Student: The target is a ferrous iron transporter FeoA-like domain-containing protein from Gammaproteobacteria, possibly a single domain of it: MIKHNTSTKAFPLVMASKGEWVEIVGVTGGQVWENELVELGLIDGKKIQICHNYRASGMVVIHKGTRVALGKMLVHKVMVVPVLN

The starting design is an 81-residue minibinder: SLKNLSEEQLDEIIDRVGERVGGDQDIILLEIADRVIREAEEEGEELEPEKILERIEEELRKRGYPIIVEIIREVVREVLN

Predicted complex (target, then binder):
């Protein structure tokens, strides 16, 4: 499966804006963060919408209609691309 | 209005508080903040930042996190002056 949505450059989730739809393309920082994403159901290819971005403290996102709080360490590790169309 | 807390200041307060708390307390803070904001929106209530913060503090005390409330009060003083 392609890790990027086309040729768009991936960026850290923490940089996404409120209301933006993004697609998860990977996670950095090792197995611990990969495991945490899997437990949240936020694996590669999932599309989420940003509800609130509190920058250094984390964010709240919507995944399949469920609101999920993501802590400060995780939001810097998750790599995303914009959802086009 | 007699209220002087802006939406940007509320976000800054939440940001600074979350940065200072340990363990999973940043997640607890964000879940409560999201719940308070969502419930106000569902009721058609305008989002007055100081009311949102008051409700966040109330919920934190009810759930047994008075230390986070004390941190909030510290940060409010820093942000407002």
């Amino acid at each position: 499966m392609i890790k990027h949505n086309t040729s768009t450059k991936a960026f850290p989730l923490v940089m996404a804006s409120k209301g933006e739809w993004v697609e998860i393309v990977g996670v950095t920082g090792g197995q611990v963060w990969e495991n945490e994403l899997v437990e949240l159901g936020l694996i590669d290819g999932k599309k989420i919408q940003i509800c609130h971005n509190y920058r250094a403290s984390g964010m709240v996102v919507i995944h399949k209609g469920t609101r999920v709080a993501l802590g400060k360490m995780l939001v810097h590790k998750v790599m995303v691309v914009p959802v086009l169309n | 209005s007699l209220k002087n807390l802006s939406e940007e200041q509320l976000d800054e307060i939440i940001d600074r508080v979350g940065e200072r708390v340990g363990g999973d307390q940043d997640i607890i803070l964000l879940e409560i903040a999201d719940r308070v904001i969502r419930e106000a929106e569902e009721e058609g209530e305008e989002l007055e930042p100081e009311k949102i913060l008051e409700r966040i503090e109330e919920e934190l005390r009810k759930r047994g996190y008075p230390i986070i409330v004390e941190i909030i009060r510290e940060v409010v003083r820093e942000v407002l002056n």

Where do they meet?

Tutor: The binder's first two helices and their connecting loop lie against the target's strands and loops. The target offers packing surfaces at His52, Tyr54, Val60 and Ala69, backbone hydrogen-bond partners at Ser57 and Lys72, and positive charges at Arg55, Arg67 and Lys72. All structures and binding effects here are computed predictions, with no experimental measurements behind them. Each swap is made in the best binder so far, called the parent.

Student: The first design has V21F and E31K. The backbone of loop residue Val21 hydrogen-bonds to target Lys72, and Glu31 in helix 2 rests on target Ala69. What happens?

Tutor: The pair is predicted to diminish binding, so the start remains the parent. No reliable bound arrangement emerges, leaving the new contacts unknown. Lysine may be unwelcome near a positive site, or phenylalanine may disturb the loop.

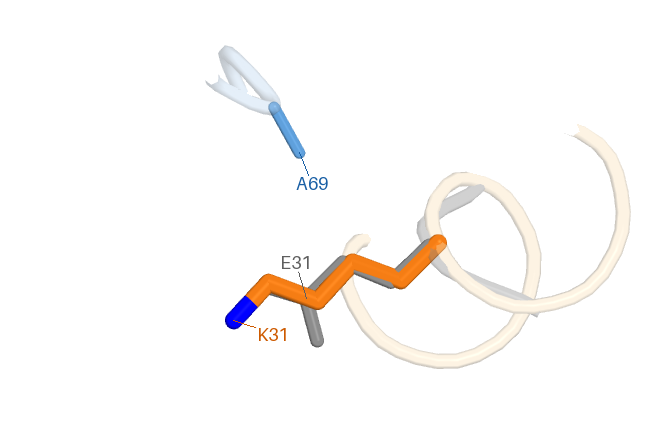
E31K beside target Ala69, with the old side chain gray, the new one orange and the target blue. These views use one predicted model apiece and draw its polar contacts as dashes; the text counts only contacts that most of the models share.

Student: What about L30M and D34S in helix 2? Leu30 lies against target Tyr54, Gly58 and Met59, while Asp34 touches target Val60 and forms a salt bridge with target Arg67.

Tutor: That design ranks lower, and its placement is uncertain. Serine cannot form the salt bridge, and flexible methionine may fit less snugly than leucine. Either could be responsible.

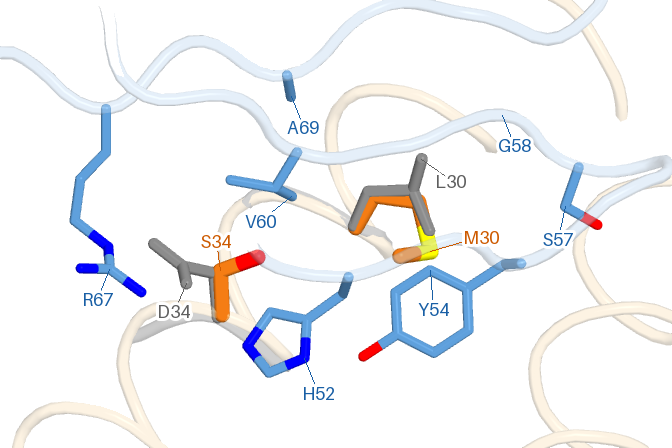
L30M and D34S laid onto the parent's pose, near target Tyr54, Val60 and Arg67.

Student: And E19D with E31Y? Glu19 in helix 1 bonds through its backbone to target Ser57, and Glu31 meets target Ala69.

Tutor: Predicted binding diminishes, with no dependable structure to inspect. Aspartate favors helices less than glutamate does, and tyrosine may be awkward at position 31.

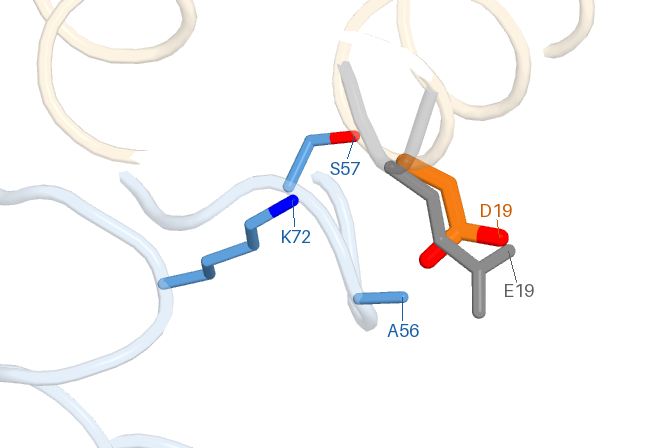
E19D with target Ala56, Ser57 and Lys72.

Student: Gly18 in helix 1 makes backbone hydrogen bonds to target Ser57 and Lys72, and Ile27 in helix 2 touches target Gly71. How do G18E and I27V fare?

Tutor: They rank lower, and the contacts are unresolved. Glycine lets backbones approach closely, so adding a side chain could hold the target away. Valine also offers less packing surface than isoleucine.

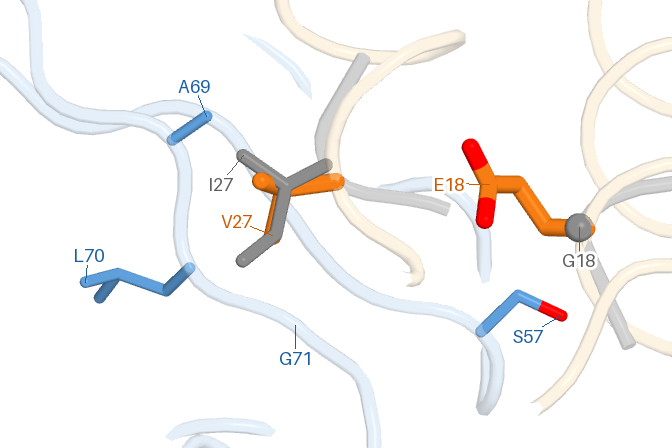
G18E and I27V near target Ser57, Ala69 and Gly71.

Student: Suppose the swaps are E31D and A33E. Glu31 sits against target Ala69, and Ala33 in helix 2 just grazes target Tyr54.

Tutor: These are predicted to diminish binding. The geometry is unclear, but aspartate might weaken the helix, and position 33 may poorly accommodate a longer, charged side chain.

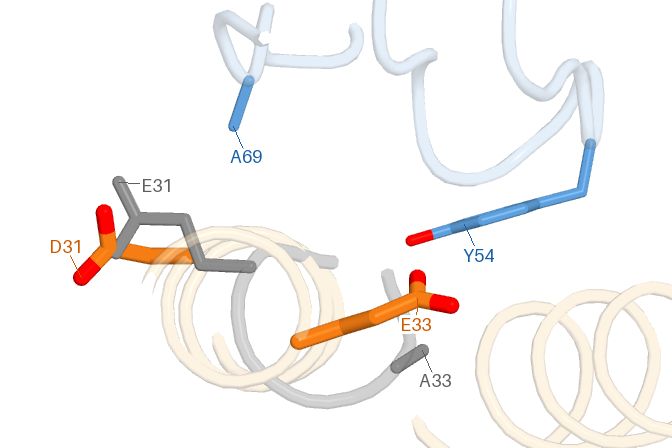
E31D and A33E with target Tyr54 and Ala69.

Student: What if G18E comes with L30V? That alters the glycine bonded to target Ser57 and Lys72, and the leucine over target Tyr54, Gly58 and Met59.

Tutor: The design ranks lower and cannot be placed with confidence. Besides possible crowding at position 18, the shorter valine may fail to reach the surface leucine covers.

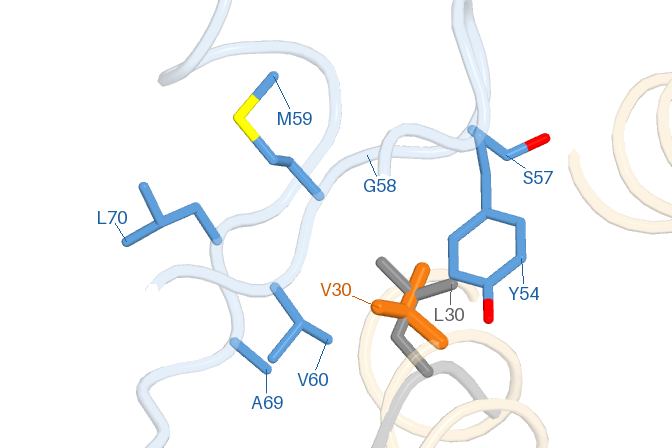
L30V among target Tyr54, Gly58, Met59 and Ala69.

Student: How about I27S and D34A, where Ile27 meets target Gly71 and Asp34 pairs with target Arg67?

Tutor: Together they are predicted to diminish binding. No trustworthy complex shows why, though one swap removes hydrophobic surface and the other removes the charge that complements the arginine.

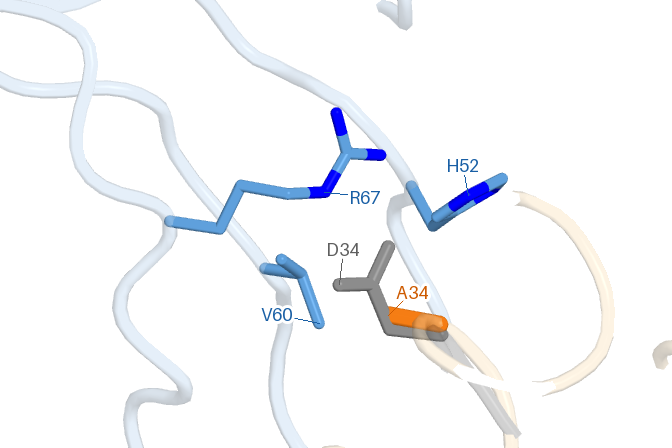
D34A laid onto the parent's pose, with target His52, Val60 and Arg67.

Student: Asp11 in helix 1 brushes target Tyr54, the ring Leu30 leans on. What do D11E and L30Q do?

Tutor: They rank lower, without a clear binding mode. Polar glutamine at a hydrophobic contact seems the likelier cause, although the milder swap at position 11 could contribute.

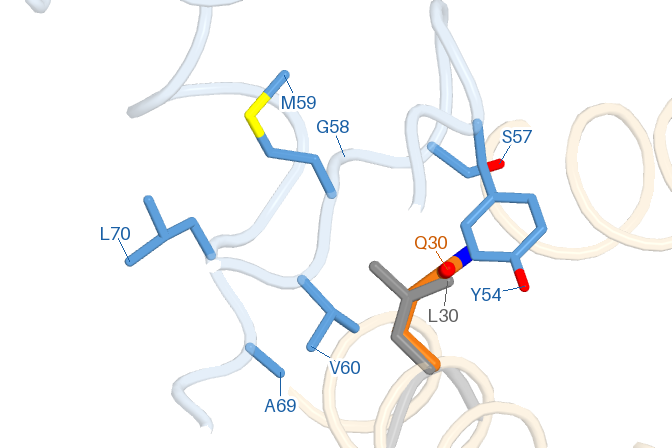
L30Q laid onto the parent's pose, near target Tyr54, Gly58 and Met59.

Student: And E7L with A33F? Glu7 in helix 1 has no persistent target contact, and Ala33 only skims target Tyr54.

Tutor: This combination is predicted to diminish binding, and its contacts are uncertain. Aromatic rings can stack, but they need room, and phenylalanine may crowd a space suited to alanine.

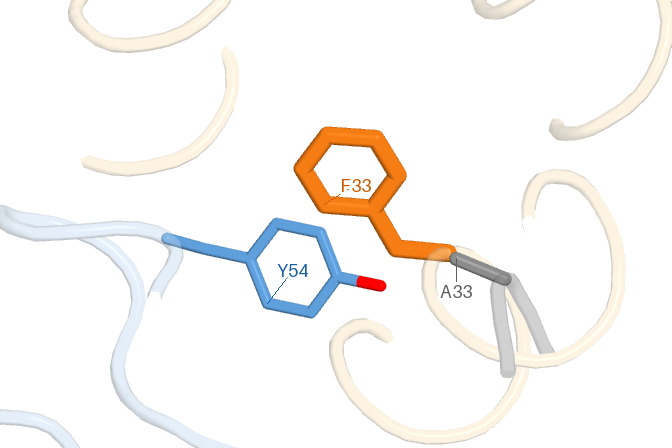
A33F beside target Tyr54.

Student: Take G18N and I27A, at the glycine bonded to target Ser57 and Lys72 and the isoleucine on target Gly71.

Tutor: That ranks lower, with no settled arrangement. Neutral asparagine, like glutamate, may simply be too large at position 18. However, each of those designs also trims a hydrophobic residue, so the causes cannot be separated.

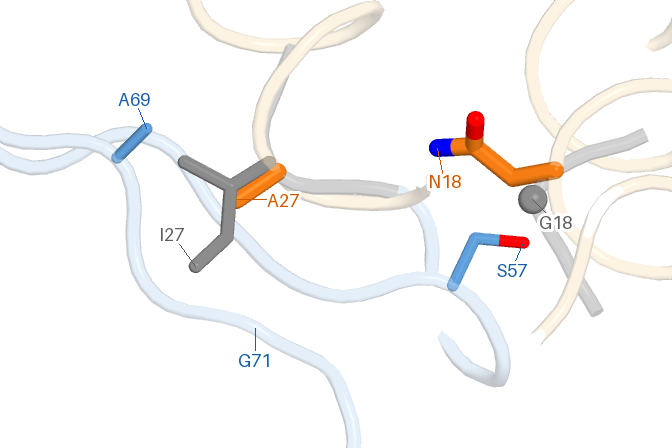
G18N and I27A with target Ser57, Ala69 and Gly71.

Student: Asp26 in helix 2 forms a salt bridge with target Lys72 and hydrogen-bonds to its backbone. What happens with D26E plus A33F, at the edge of target Tyr54?

Tutor: Predicted binding diminishes, and the binder's position is unreliable. Glutamate keeps the charge but may overshoot the backbone partner. The phenylalanine could also account for the result.

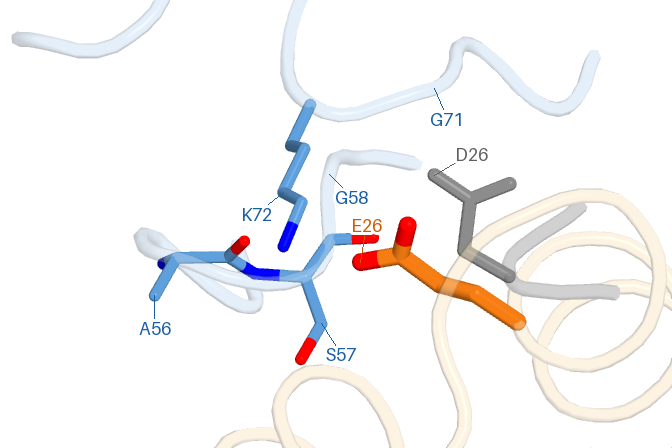
D26E near target Ser57, Gly71 and Lys72.

Student: What of E31Y and R38L? Glu31 touches target Ala69, and Arg38 in helix 2 lies against target Arg67 despite their like charges.

Tutor: The design ranks lower, so the start is still the parent. There are no dependable contacts to explain it. Any relief from repulsion may be outweighed by lost arginine packing or by the tyrosine.

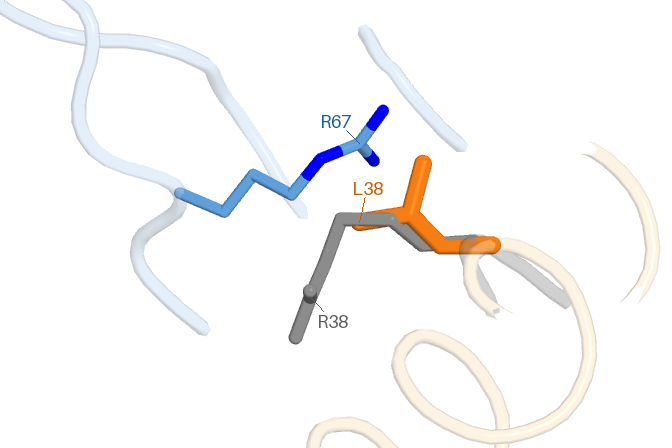
R38L beside target Arg67.

Student: How do E7K and D26N fare? Glu7 makes no lasting contact, while Asp26 engages both the charge and the backbone of target Lys72.

Tutor: They are predicted to boost binding greatly, and this design becomes the parent. Lys7 has no stable contact either. Asn26 gives up the salt bridge but rests against target Lys72 and hydrogen-bonds to the backbones of both target Ser57 and Lys72. Binder Ile27 and Leu30 gain packing on target Ala69. Binder Glu19 shifts its backbone bond from target Ser57 to Lys72, and binder Asp15 loses some hydrogen bonding to target Ala56 and Ser57.

Asparagine's amide can donate as well as accept hydrogen bonds, which plausibly suits exposed backbone better than a carboxylate. A contribution from Lys7 cannot be excluded.

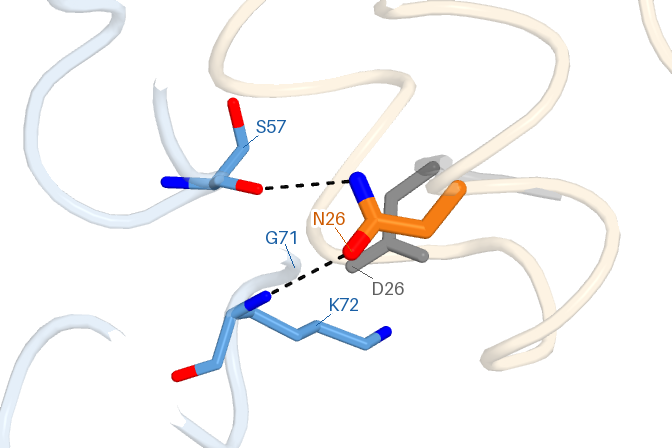
D26N with target Ser57, Gly71 and Lys72.

Student: On that parent, what about D15Y and G23D? Asp15 in helix 1 bonds to the backbone of target Ser57, and Gly23 in helix 2 has no regular partner.

Tutor: This ranks higher, and both swaps carry forward. Tyr15 lies against target Arg55 and bonds through its own backbone to target Ser57, while Asp23 lightly touches target Lys72 and Met73. Binder Asp11 now packs against target Tyr54, and binder Glu12 gains a salt bridge to target Arg55. Binder Glu19 loses its contacts with target Ala56 and Lys72, and Asn26 loses its bond to that lysine's backbone.

A ring against arginine and an acid near lysine both make chemical sense, so either swap may help.

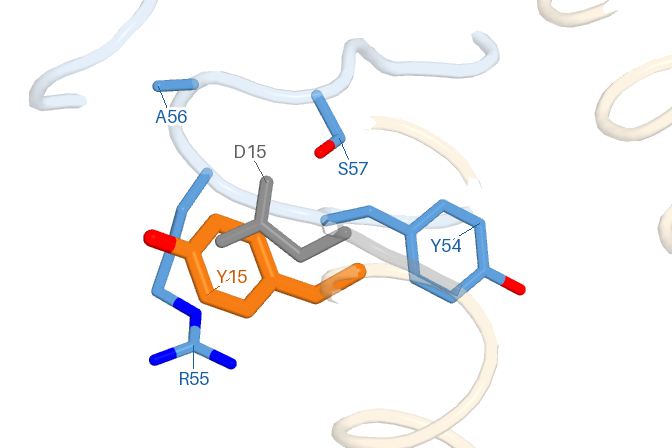
D15Y with target Tyr54, Arg55, Ala56 and Ser57.

Student: Asn26 now bonds to target Ser57 and touches target Lys72, while Leu30 covers target Tyr54, Gly58 and Ala69. What follows from N26T and L30S?

Tutor: That design ranks far lower and is dropped. Its contacts cannot be assigned, but threonine probably cannot reproduce the amide's bonding, and serine lacks leucine's hydrophobic bulk.

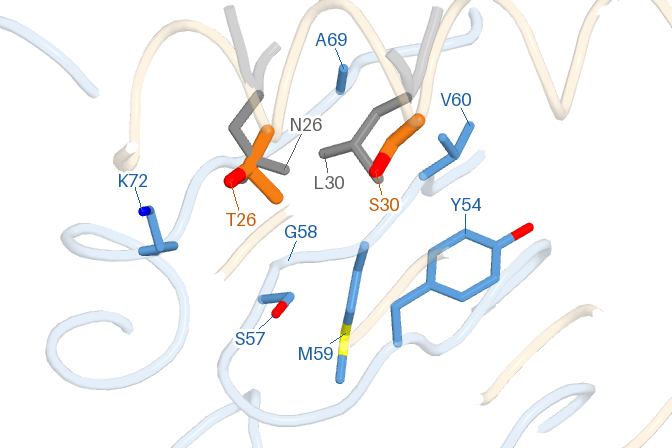
L30S and N26T laid onto the parent's pose, near target Tyr54, Ser57, Ala69 and Lys72.

Student: And D11S with I14L? Both Asp11 and Ile14 reach from helix 1 to target Tyr54.

Tutor: The pair is predicted to diminish binding sharply, so the parent stays. No convincing complex results. Leucine branches differently from isoleucine and serine is smaller than aspartate, so the fit around that ring may depend on exact shape.

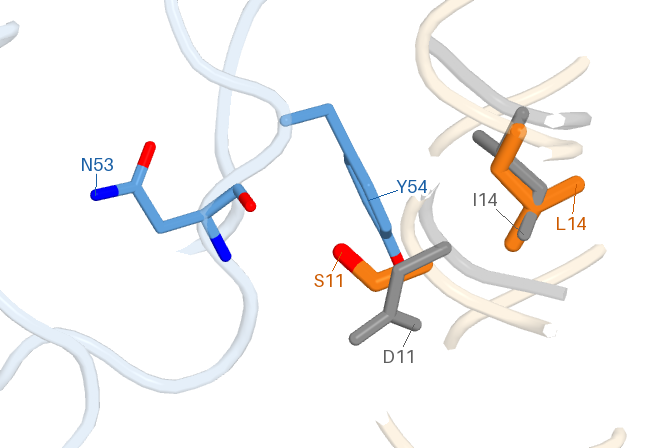
I14L and D11S with target Asn53 and Tyr54.

Student: What about D24E and I67E? Neither the binder's Asp24 in helix 2 nor its Ile67 in helix 4 consistently touches the target.

Tutor: They are predicted to boost binding, giving a new parent. Neither glutamate makes a steady contact, although Asn26 regains its bond to the backbone of target Lys72. Contacts at the swapped positions do not explain the gain. A subtle structural shift or added negative charge might.

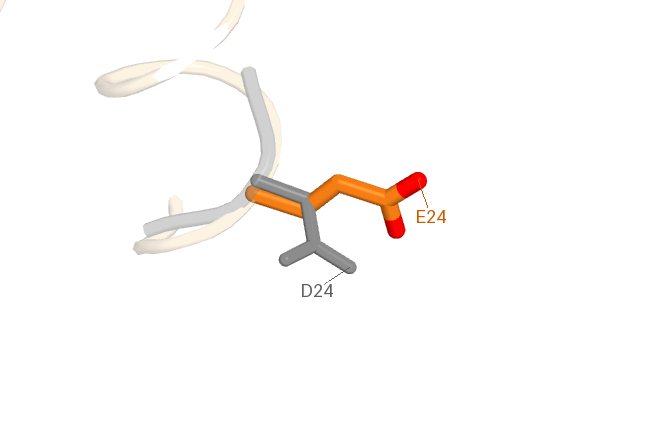
D24E, with no target residue close enough to draw.

Student: Glu12 in helix 1 pairs with target Arg55, and loop residue Gly22 grazes target Lys72. How do E12D and G22Q compare?

Tutor: They rank lower and are not kept. Asp12 retains the salt bridge, while Gln22 has no lasting contact. The parent's hydrogen bonds from Glu19's backbone to target Ser57 and from Asn26 to target Lys72's backbone disappear. Replacing glycine may reshape the loop, or the shorter acid may shift helix 1.

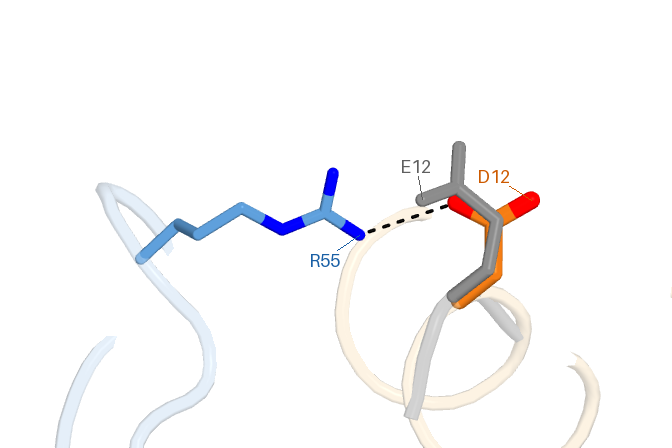
E12D beside target Arg55.

Student: Which design is best overall?

Tutor: The one carrying E7K, D15Y, G23D, D24E, D26N and I67E, which ranks far higher than the start and has a confidently predicted interface: SLKNLSKEQLDEIIYRVGERVGDEQNIILLEIADRVIREAEEEGEELEPEKILERIEEELRKRGYPEIVEIIREVVREVLN

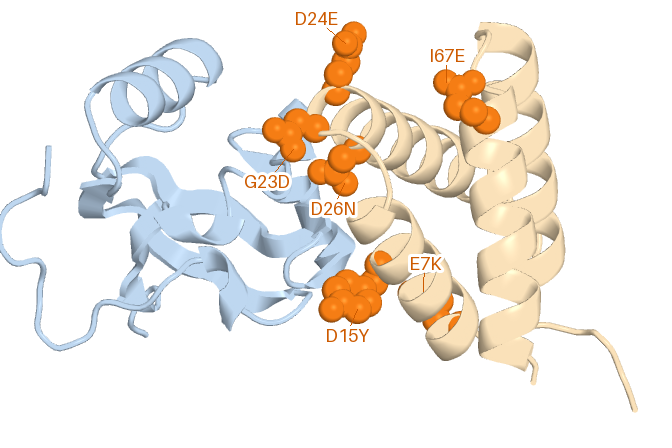
The final complex, with the target pale blue, the binder pale orange and side chains that differ from the start as orange spheres.

Student: So what does this target want from a binder?

Tutor: The predictions favor a hydrophobic center, with Ile14 and Leu30 against target Tyr54, Ile27 and Leu30 against target Ala69, and Ile37 against target His52. Beside it, they favor an amide at position 26 that bridges the backbones of target Ser57 and Lys72. The backbones of binder Gly18, Glu19 and Val21 add hydrogen bonds to that same region.

Around the rim, the favored design puts Tyr15 and Glu12 on target Arg55, Asp34 on target Arg67 and His52, Asp11 on target Tyr54, and Asp23 on target Met73. Charge matching alone is an incomplete guide, since it gives up a salt bridge at position 26 and tolerates binder Lys7 near target Lys18 and binder Arg38 near target Arg67.

The predictions disfavor designs that replace Leu30, shrink Ile27, enlarge Gly18, Gly22 or Ala33, remove Asp34's charge, or alter Glu31 or the Asp11 and Ile14 pair. Because every design changes two residues at once, each preference for a single position remains an inference.